The surface that this nanobody covers on the DUF3791 domain-containing protein from Phocaeicola is mostly helical, with exposed aromatic and aliphatic side chains beside a run of acidic ones. All structures and binding effects described here are computed estimates, and only experiments could confirm them.

The target sequence, which may be one domain of the protein: MDMSFEQLNFVVYCIGSVADALKMNARKVHQLLKTSGILNNYIIPSYDVLHTFSKEYLVEDVVSLMKEKGVLP

The starting nanobody: QVQLQESGGGVVGPGGSLRLACAFSGRLADNARLAWFRQTPGEERDFVAAIRLSDGTTSYGDFVEGRFTITRDNAKNTVNLQMNFLKPEDTADYYCAAREFDEDATATFYWGQGTQVTVSS

A model of the two together, with the target as the first chain:
């Protein structure tokens, strides 16, 4: 998987924002996003759209998908 | 295959109102969201509003400040954006979009062709 510098920065921002919202360890959030496919199939490929979201909407969107994929209760 | 068609754009004075509509055809997954984005020349598309098809939960971009309302009409397969208290800064092309996920969390985005909103100063 090749990422641009902007995509990498967005991945870090997204993981951190989700981790803060869930009060969860960032390494754990990274693992959940990776194993669910959300990181590689949604967050990275959709950078052009997702980076325009507010933090609040981005977190809500990603957390909703994490619940749908069964990696969160 | 989903297709989206916007309508309702036009010219209005400051403080005025417009109602945008987005008709969608085809089938969207239960996890789909319908959304509005806007774009001025030379800039990226900005998030305006979204609605989840499964439960009708709505979200808005910060600049909306309570002036816009997104609603869904299931009977007509439409999503509407009521725009009130319009400002010259709201002048843009407004795009309807849909996003759904497959079982691998791969996103597919569908875009309409856009409808122009002009708020004359």
């Amino acid at each position: 998987m090749d990422m641009s510098f902007e995509q990498l920065n967005f991945v870090v921002y997204c993981i951190g924002s989700v981790a803060d919202a869930l009060k969860m360890n960032a390494r754990k959030v990274h693992q959940l996003l990776k194993t669910s496919g959300i990181l590689n199939n949604y967050i990275i490929p959709s950078y052009d759209v997702l980076h325009t979201f507010s933090k609040e909407y981005l977190v809500e969107d990603v957390v909703s998908l994490m619940k749908e994929k069964g990696v969160l209760p | 295959q989903v297709q989206l068609q916007e309508s309702g754009g036009g010219v209005v004075g400051p403080g005025g109102s417009l109602r945008l509509a987005c008709a969608f055809s085809g089938r969207l997954a239960d996890n789909a969201r319908l959304a509005w984005f806007r774009q001025t020349p030379g800039e990226e598309r900005d998030f305006v509003a979204a609605i989840r098809l499964s439960d009708g939960t709505t979200s808005y971009g910060d600049f909306v400040e309570g002036r816009f309302t997104i609603t869904r009409d299931n009977a007509k397969n439409t999503v509407n954006l009521q725009m009130n208290f319009l400002k010259p800064e709201d002048t843009a092309d407004y795009y309807c979009a849909a996003r759904e996920f497959d079982e691998d969390a791969t996103a597919t985005f569908y875009w309409g062709q856009g409808t122009q909103v002009t708020v004359s100063s």

Residues are numbered sequentially along each chain, without an antibody numbering scheme. Each mutant is made from the parent, the best design so far, and compared with it.

The first mutant combines Arg33Asp, Phe101Val and Phe109Leu, and is predicted to weaken binding greatly. In the parent, Arg33 of CDR1 forms salt bridges with target Glu60 and Asp61, while the CDR3 phenylalanines cover target Tyr42, Leu65, Ser46 and Val49. The mutant cannot be placed reliably. Charge repulsion and lost hydrophobic bulk are both plausible causes.

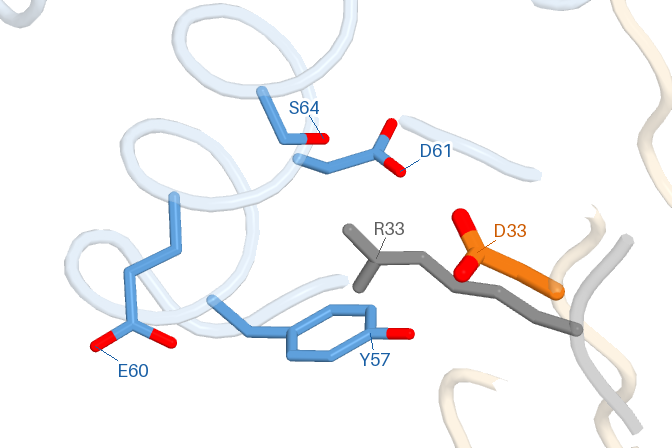
Arg33Asp near target Tyr57, Glu60 and Asp61, with the old side chain gray, the new one orange and target residues blue. These views use one predicted model apiece and draw its polar contacts as dashes; the text goes by what most predictions agree on, which may be fewer bonds.

Arg99Tyr, in CDR3, is predicted to strengthen binding. The arginine hydrogen-bonds to target Tyr42 and pairs with Asp61. Tyrosine lies against both and hydrogen-bonds to target Tyr57 and Asp61, suggesting that a ring with a polar tip suits this spot. Binder Arg33 also shifts its bonds from target Tyr57 and Glu60 toward Ser64 and Glu68. This mutant becomes the parent.

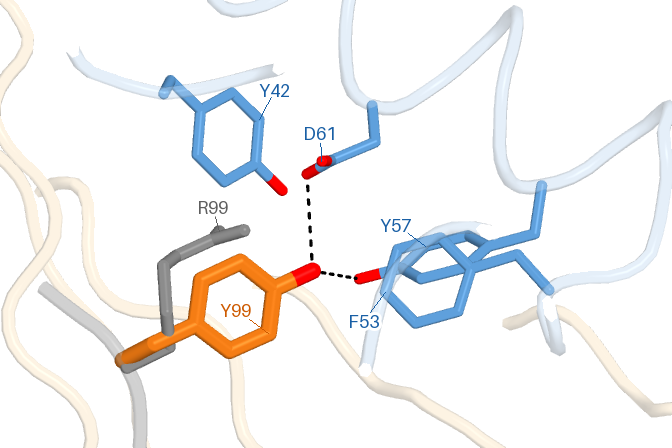
Arg99Tyr among target Tyr42, Phe53, Tyr57 and Asp61.

With Tyr99Phe, Ala105Asn and Thr106Gln, predicted binding is reduced. Asn105 adds hydrogen bonds to target Ser36 and Lys69, and Gln106 rests against target Asn41. Phe99, however, lacks the hydroxyl that bonded to target Tyr57 and Asp61, and only grazes them. That loss may outweigh the gains, though the mutations are not tested separately.

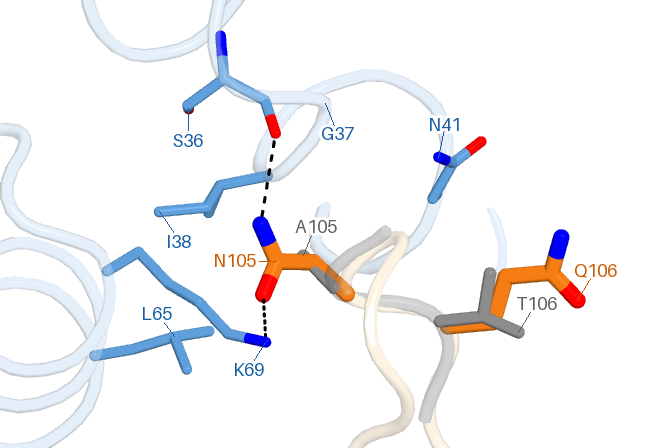
Ala105Asn and Thr106Gln near target Ser36, Ile38, Asn41 and Lys69.

Ala50Leu, Tyr99Thr and Phe101Val together are predicted to destabilize the complex severely. Val101 still meets target Tyr42 and Leu65, but the short Thr99 loses the tyrosine's hydrogen bonds, and Leu50 in CDR2 fails to keep alanine's contact with target Tyr57. The central aromatic patch appears less well covered.

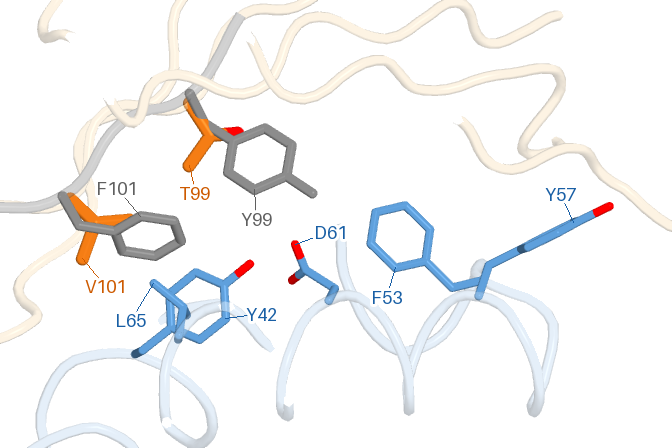
Tyr99Thr and Phe101Val with target Tyr42, Tyr57, Asp61 and Leu65.

Glu103Arg leaves predicted binding essentially unchanged. This CDR3 residue hydrogen-bonds to target Lys69 through its backbone both before and after, which probably explains why even a charge reversal is tolerated. The parent is retained.

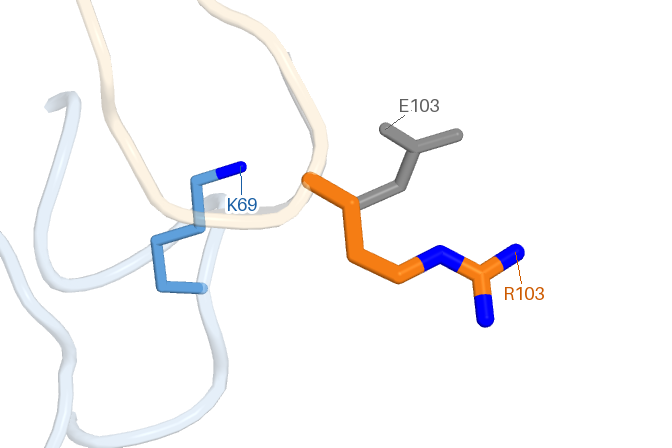
Glu103Arg beside target Lys69.

Phe109Ile makes the nanobody less likely to bind, by the model. The phenylalanine spans target Ser46 and Val49, whereas isoleucine reaches only Val49. Hydrophobicity alone seems insufficient here without the breadth of the ring.

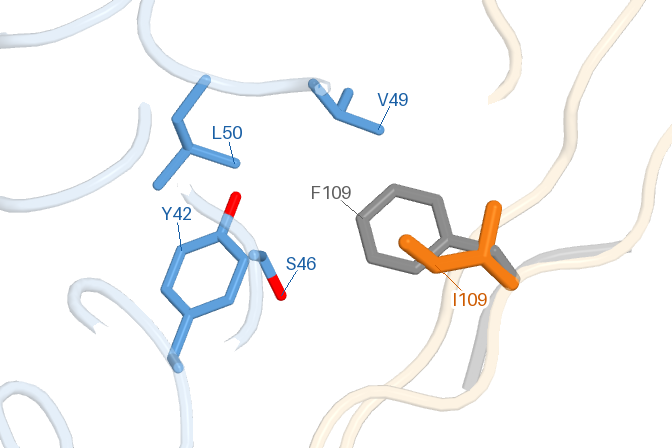
Phe109Ile with target Tyr42, Ser46, Val49 and Leu50.

Predicted binding falls sharply with Thr106His, Ala107Glu and Phe109Gln. Ala107 sits against target Tyr42 in the parent, but neither Glu107 nor His106 finds a stable partner, and Gln109 merely brushes the patch around target Val49. The nanobody shifts, losing framework contacts with target His51 and Phe53. Polar side chains are probably poor replacements on this largely nonpolar surface.

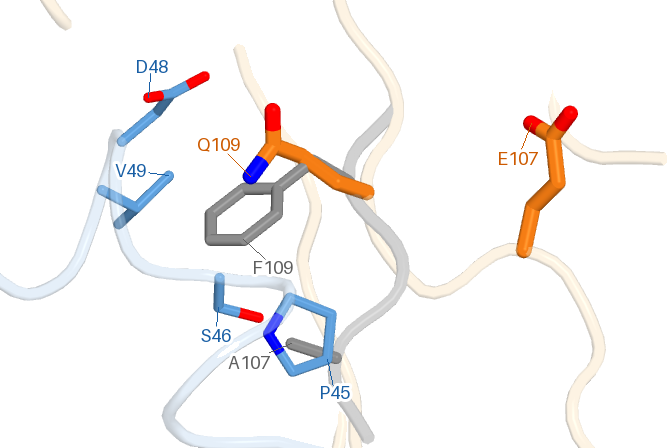
Phe109Gln and Ala107Glu near target Pro45, Ser46, Asp48 and Val49, with the parent laid onto the new pose.

Arg33Lys, Thr57Tyr and Thr106Gly are predicted to weaken binding drastically. In the parent, Arg33 links target Asp61, Ser64 and Glu68, and Thr57 touches target Glu60. Lysine keeps the charge but lacks arginine's broad array of hydrogen-bond donors. That may matter, but with no dependable arrangement of the complex, the cause cannot be assigned.

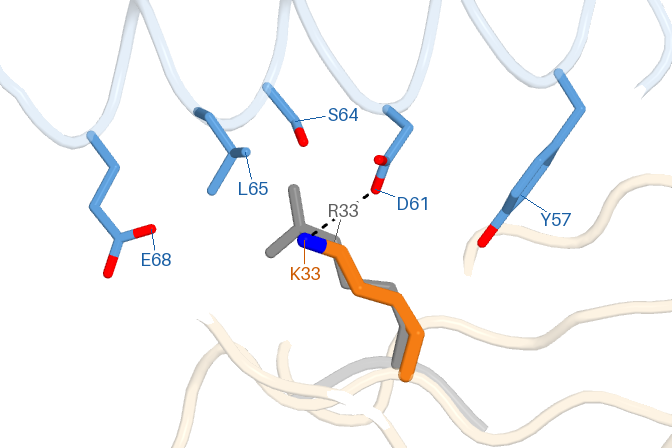
Arg33Lys near target Asp61, Ser64 and Glu68.

The mutant carrying Glu103Asp, Thr106Tyr and Phe109Met shows reduced predicted binding. Asp103 preserves the backbone bond to target Lys69, and Tyr106 gains a hydrogen bond to target Asn41. Met109, like isoleucine before it, holds target Val49 but gives up Ser46, so the missing ring is the likeliest cause.

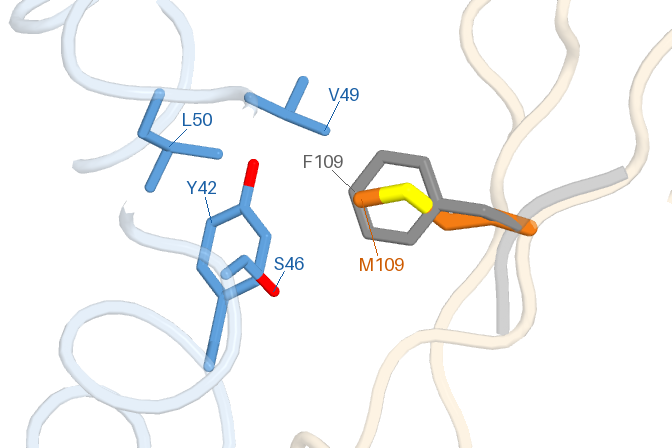
Phe109Met with target Tyr42, Ser46, Val49 and Leu50.

Arg33Lys, Ser59Glu and Glu103Tyr make binding much less likely, by the model. The nanobody moves, and Tyr103 settles against target Ile38, Leu65, Glu68 and Lys69. Yet Lys33 retains only the salt bridge to target Asp61, and Glu59, though still against target Tyr57, brings negative charge toward an acidic helix. Extensive new contacts at one position need not improve the whole interface.

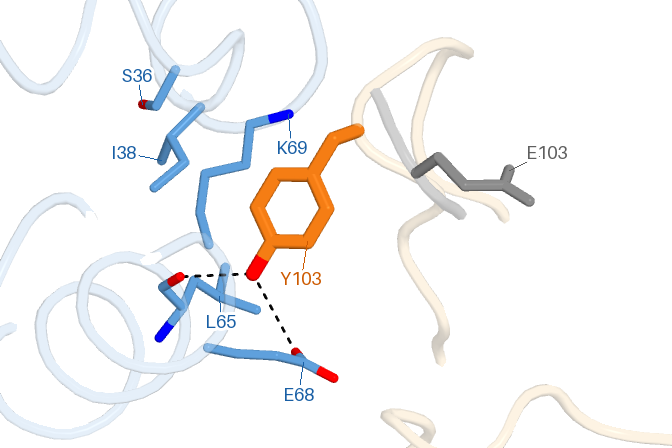
Glu103Tyr among target Ile38, Leu65, Glu68 and Lys69.

Combining Arg52Ser, Ala105Arg and Phe109Met is predicted to destabilize the complex greatly, and no trustworthy placement emerges. Serine is probably too short to replace Arg52's bonds to target Glu60 and Ser64, while Arg105 would put a positive charge near target Ile38 and Lys69. Either could compound the loss of the Phe109 ring.

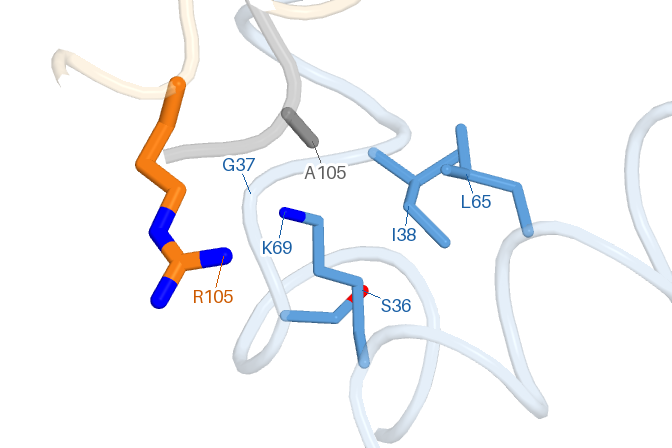
Ala105Arg near target Ile38, Leu65 and Lys69, with the mutant laid onto the parent's pose.

Arg33Ile reduces predicted binding steeply, leaving the nanobody without a credible position on the target. Isoleucine can supply neither the salt bridges to target Asp61 and Glu68 nor the hydrogen bond to Ser64. As a single mutation, it isolates the importance of Arg33, which the earlier combinations could only suggest.

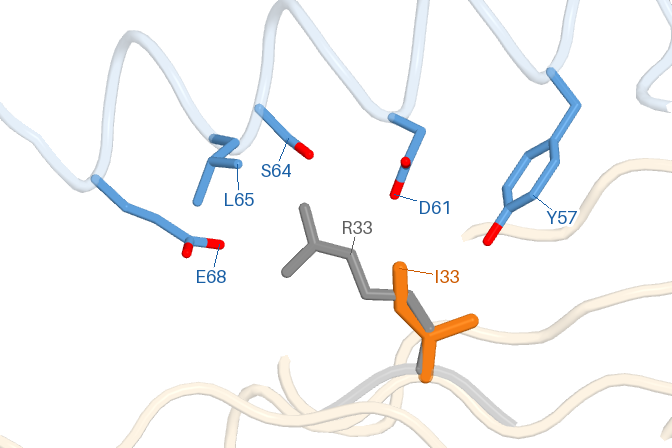
Arg33Ile near target Asp61, Ser64 and Glu68.

Ala50Leu is predicted to weaken binding substantially. Leucine touches target Tyr57, as alanine does, but its neighbours suffer: binder Arg33 loses its bond to the backbone of target Asp61, binder Thr57 leaves target Glu60, and binder Tyr60 loses its backbone bond to target Ser54. The larger side chain may wedge the surfaces apart.

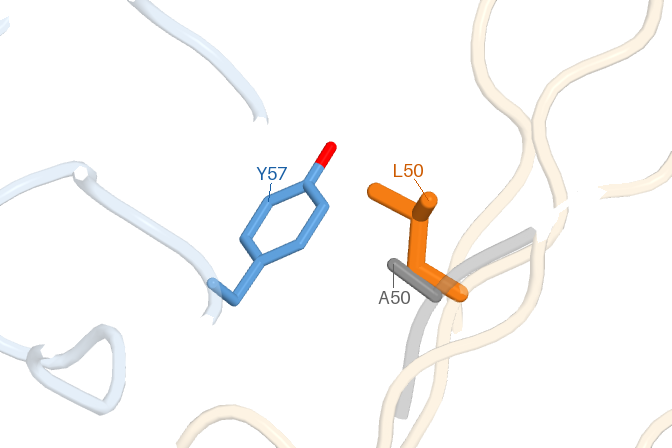
Ala50Leu beside target Tyr57.

With Arg33Ser, Ser59Asp and Phe109Ile, the model finds binding far less likely and cannot settle on a complex. The mutant removes the arginine facing target Asp61, adds an acid near target Tyr57 and Glu60, and repeats a mutation at binder position 109 that is unfavorable alone. All three may contribute.

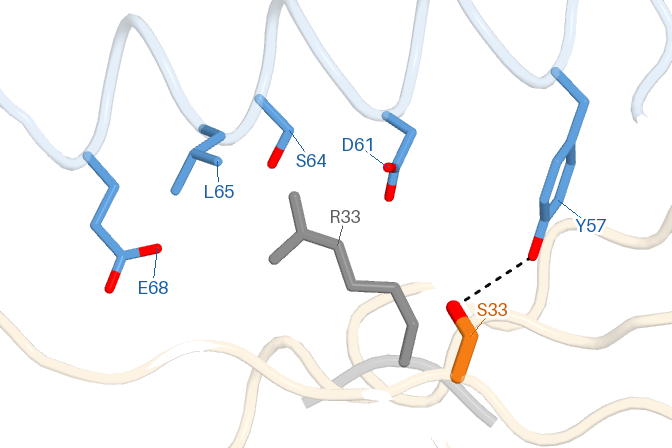
Arg33Ser near target Tyr57, Asp61, Ser64 and Glu68.

Arg52Phe, Leu53Tyr and Glu103Arg are predicted to stabilize the complex. In CDR2, Phe52 trades arginine's polar bonds to target Glu60 and Ser64 for close contact with Tyr57 and Ser64. Binder position 53 has no lasting target contact either way, and Arg103 keeps the backbone bond to target Lys69. Target Glu68 now bonds to binder Asn31 instead of Arg33. The new aromatic contact is a plausible explanation, although no mutant isolates it. All three mutations pass into the new parent.

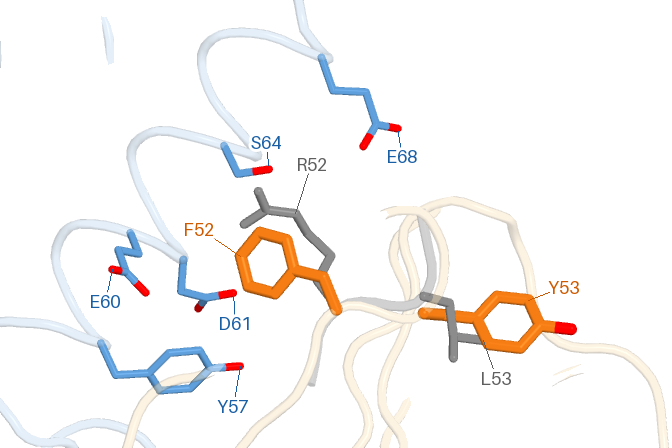
Arg52Phe and Leu53Tyr with target Tyr57, Glu60, Ser64 and Glu68.

After Ser59Arg, predicted binding is about the same. Serine touches target Tyr57 and hydrogen-bonds to Glu60. Arginine forms salt bridges with target Glu56 and Glu60, but binder Phe52 loses its contact with target Tyr57. The gain and loss may cancel, and the mutation is not kept.

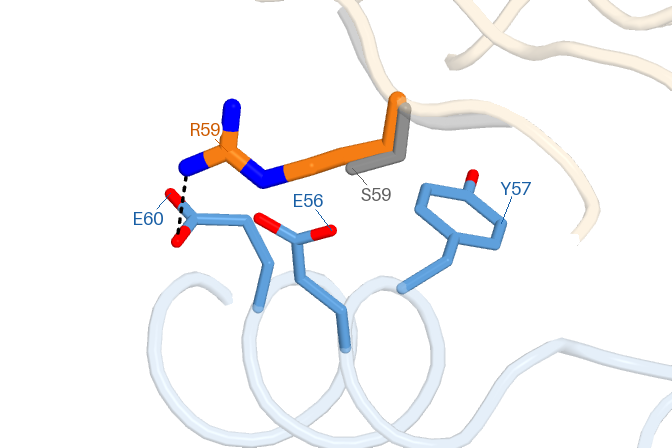
Ser59Arg with target Glu56, Tyr57 and Glu60.

Phe52Arg, Tyr99Trp and Ala105Phe together are predicted to weaken binding. Phe105 extends beyond target Ile38 to Leu65, Glu68 and Lys69. However, Arg52 lacks the ring's contact with target Tyr57, and Trp99 engages target Tyr42 and Phe53 while forfeiting the hydrogen bonds to Tyr57 and Asp61. Losses at the centre seem to outweigh gains at the edge, and the parent stays.

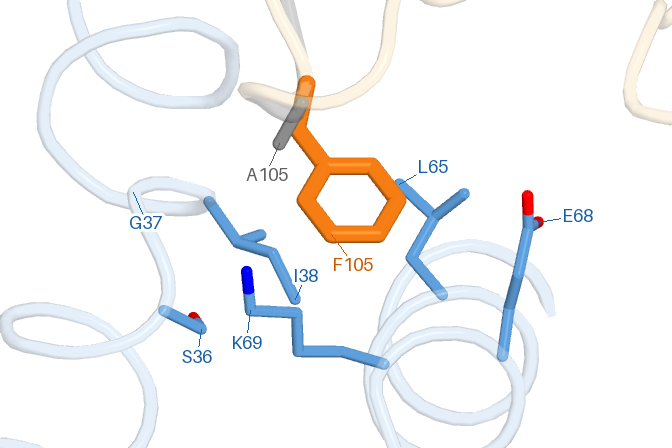
Ala105Phe among target Ile38, Leu65, Glu68 and Lys69.

The best design overall carries Arg52Phe, Leu53Tyr, Arg99Tyr and Glu103Arg. Its predicted binding is greatly improved over the start, and its interface is modelled with confidence.

Its sequence: QVQLQESGGGVVGPGGSLRLACAFSGRLADNARLAWFRQTPGEERDFVAAIFYSDGTTSYGDFVEGRFTITRDNAKNTVNLQMNFLKPEDTADYYCAAYEFDRDATATFYWGQGTQVTVSS

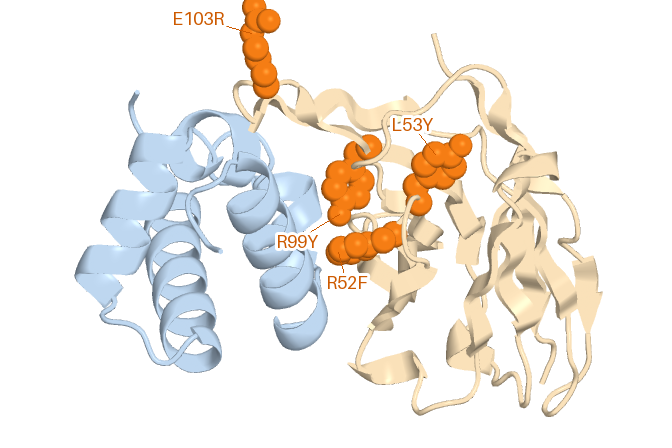
The final complex, with the target pale blue, the binder pale orange and the side chains that differ from the start as orange spheres.

Against this target, the predictions favor a binder that pairs with Asp61 while covering the aromatic surface around Tyr42, Phe53 and Tyr57. On the binder, that means arginine at 33, a ring with a hydroxyl at 99, and phenylalanine at 109 to span target Ser46 and Val49. Position 50 is best kept small, and phenylalanine at 52 appears suitable, though it arrives alongside other mutations. Binder Phe37, Phe47, Phe101 and Ala107 complete the nonpolar cover, while position 103 bonds through its backbone and accepts either charge.

The predictions disfavor replacing binder Arg33, putting leucine at 50 or removing the ring at 109. Acids at binder positions 59 and 107 are also suspect, although they appear only in combinations. Extra contacts from positions 103, 105 and 106 never make up for disturbing the core in these mutants, so that core is the first thing to preserve.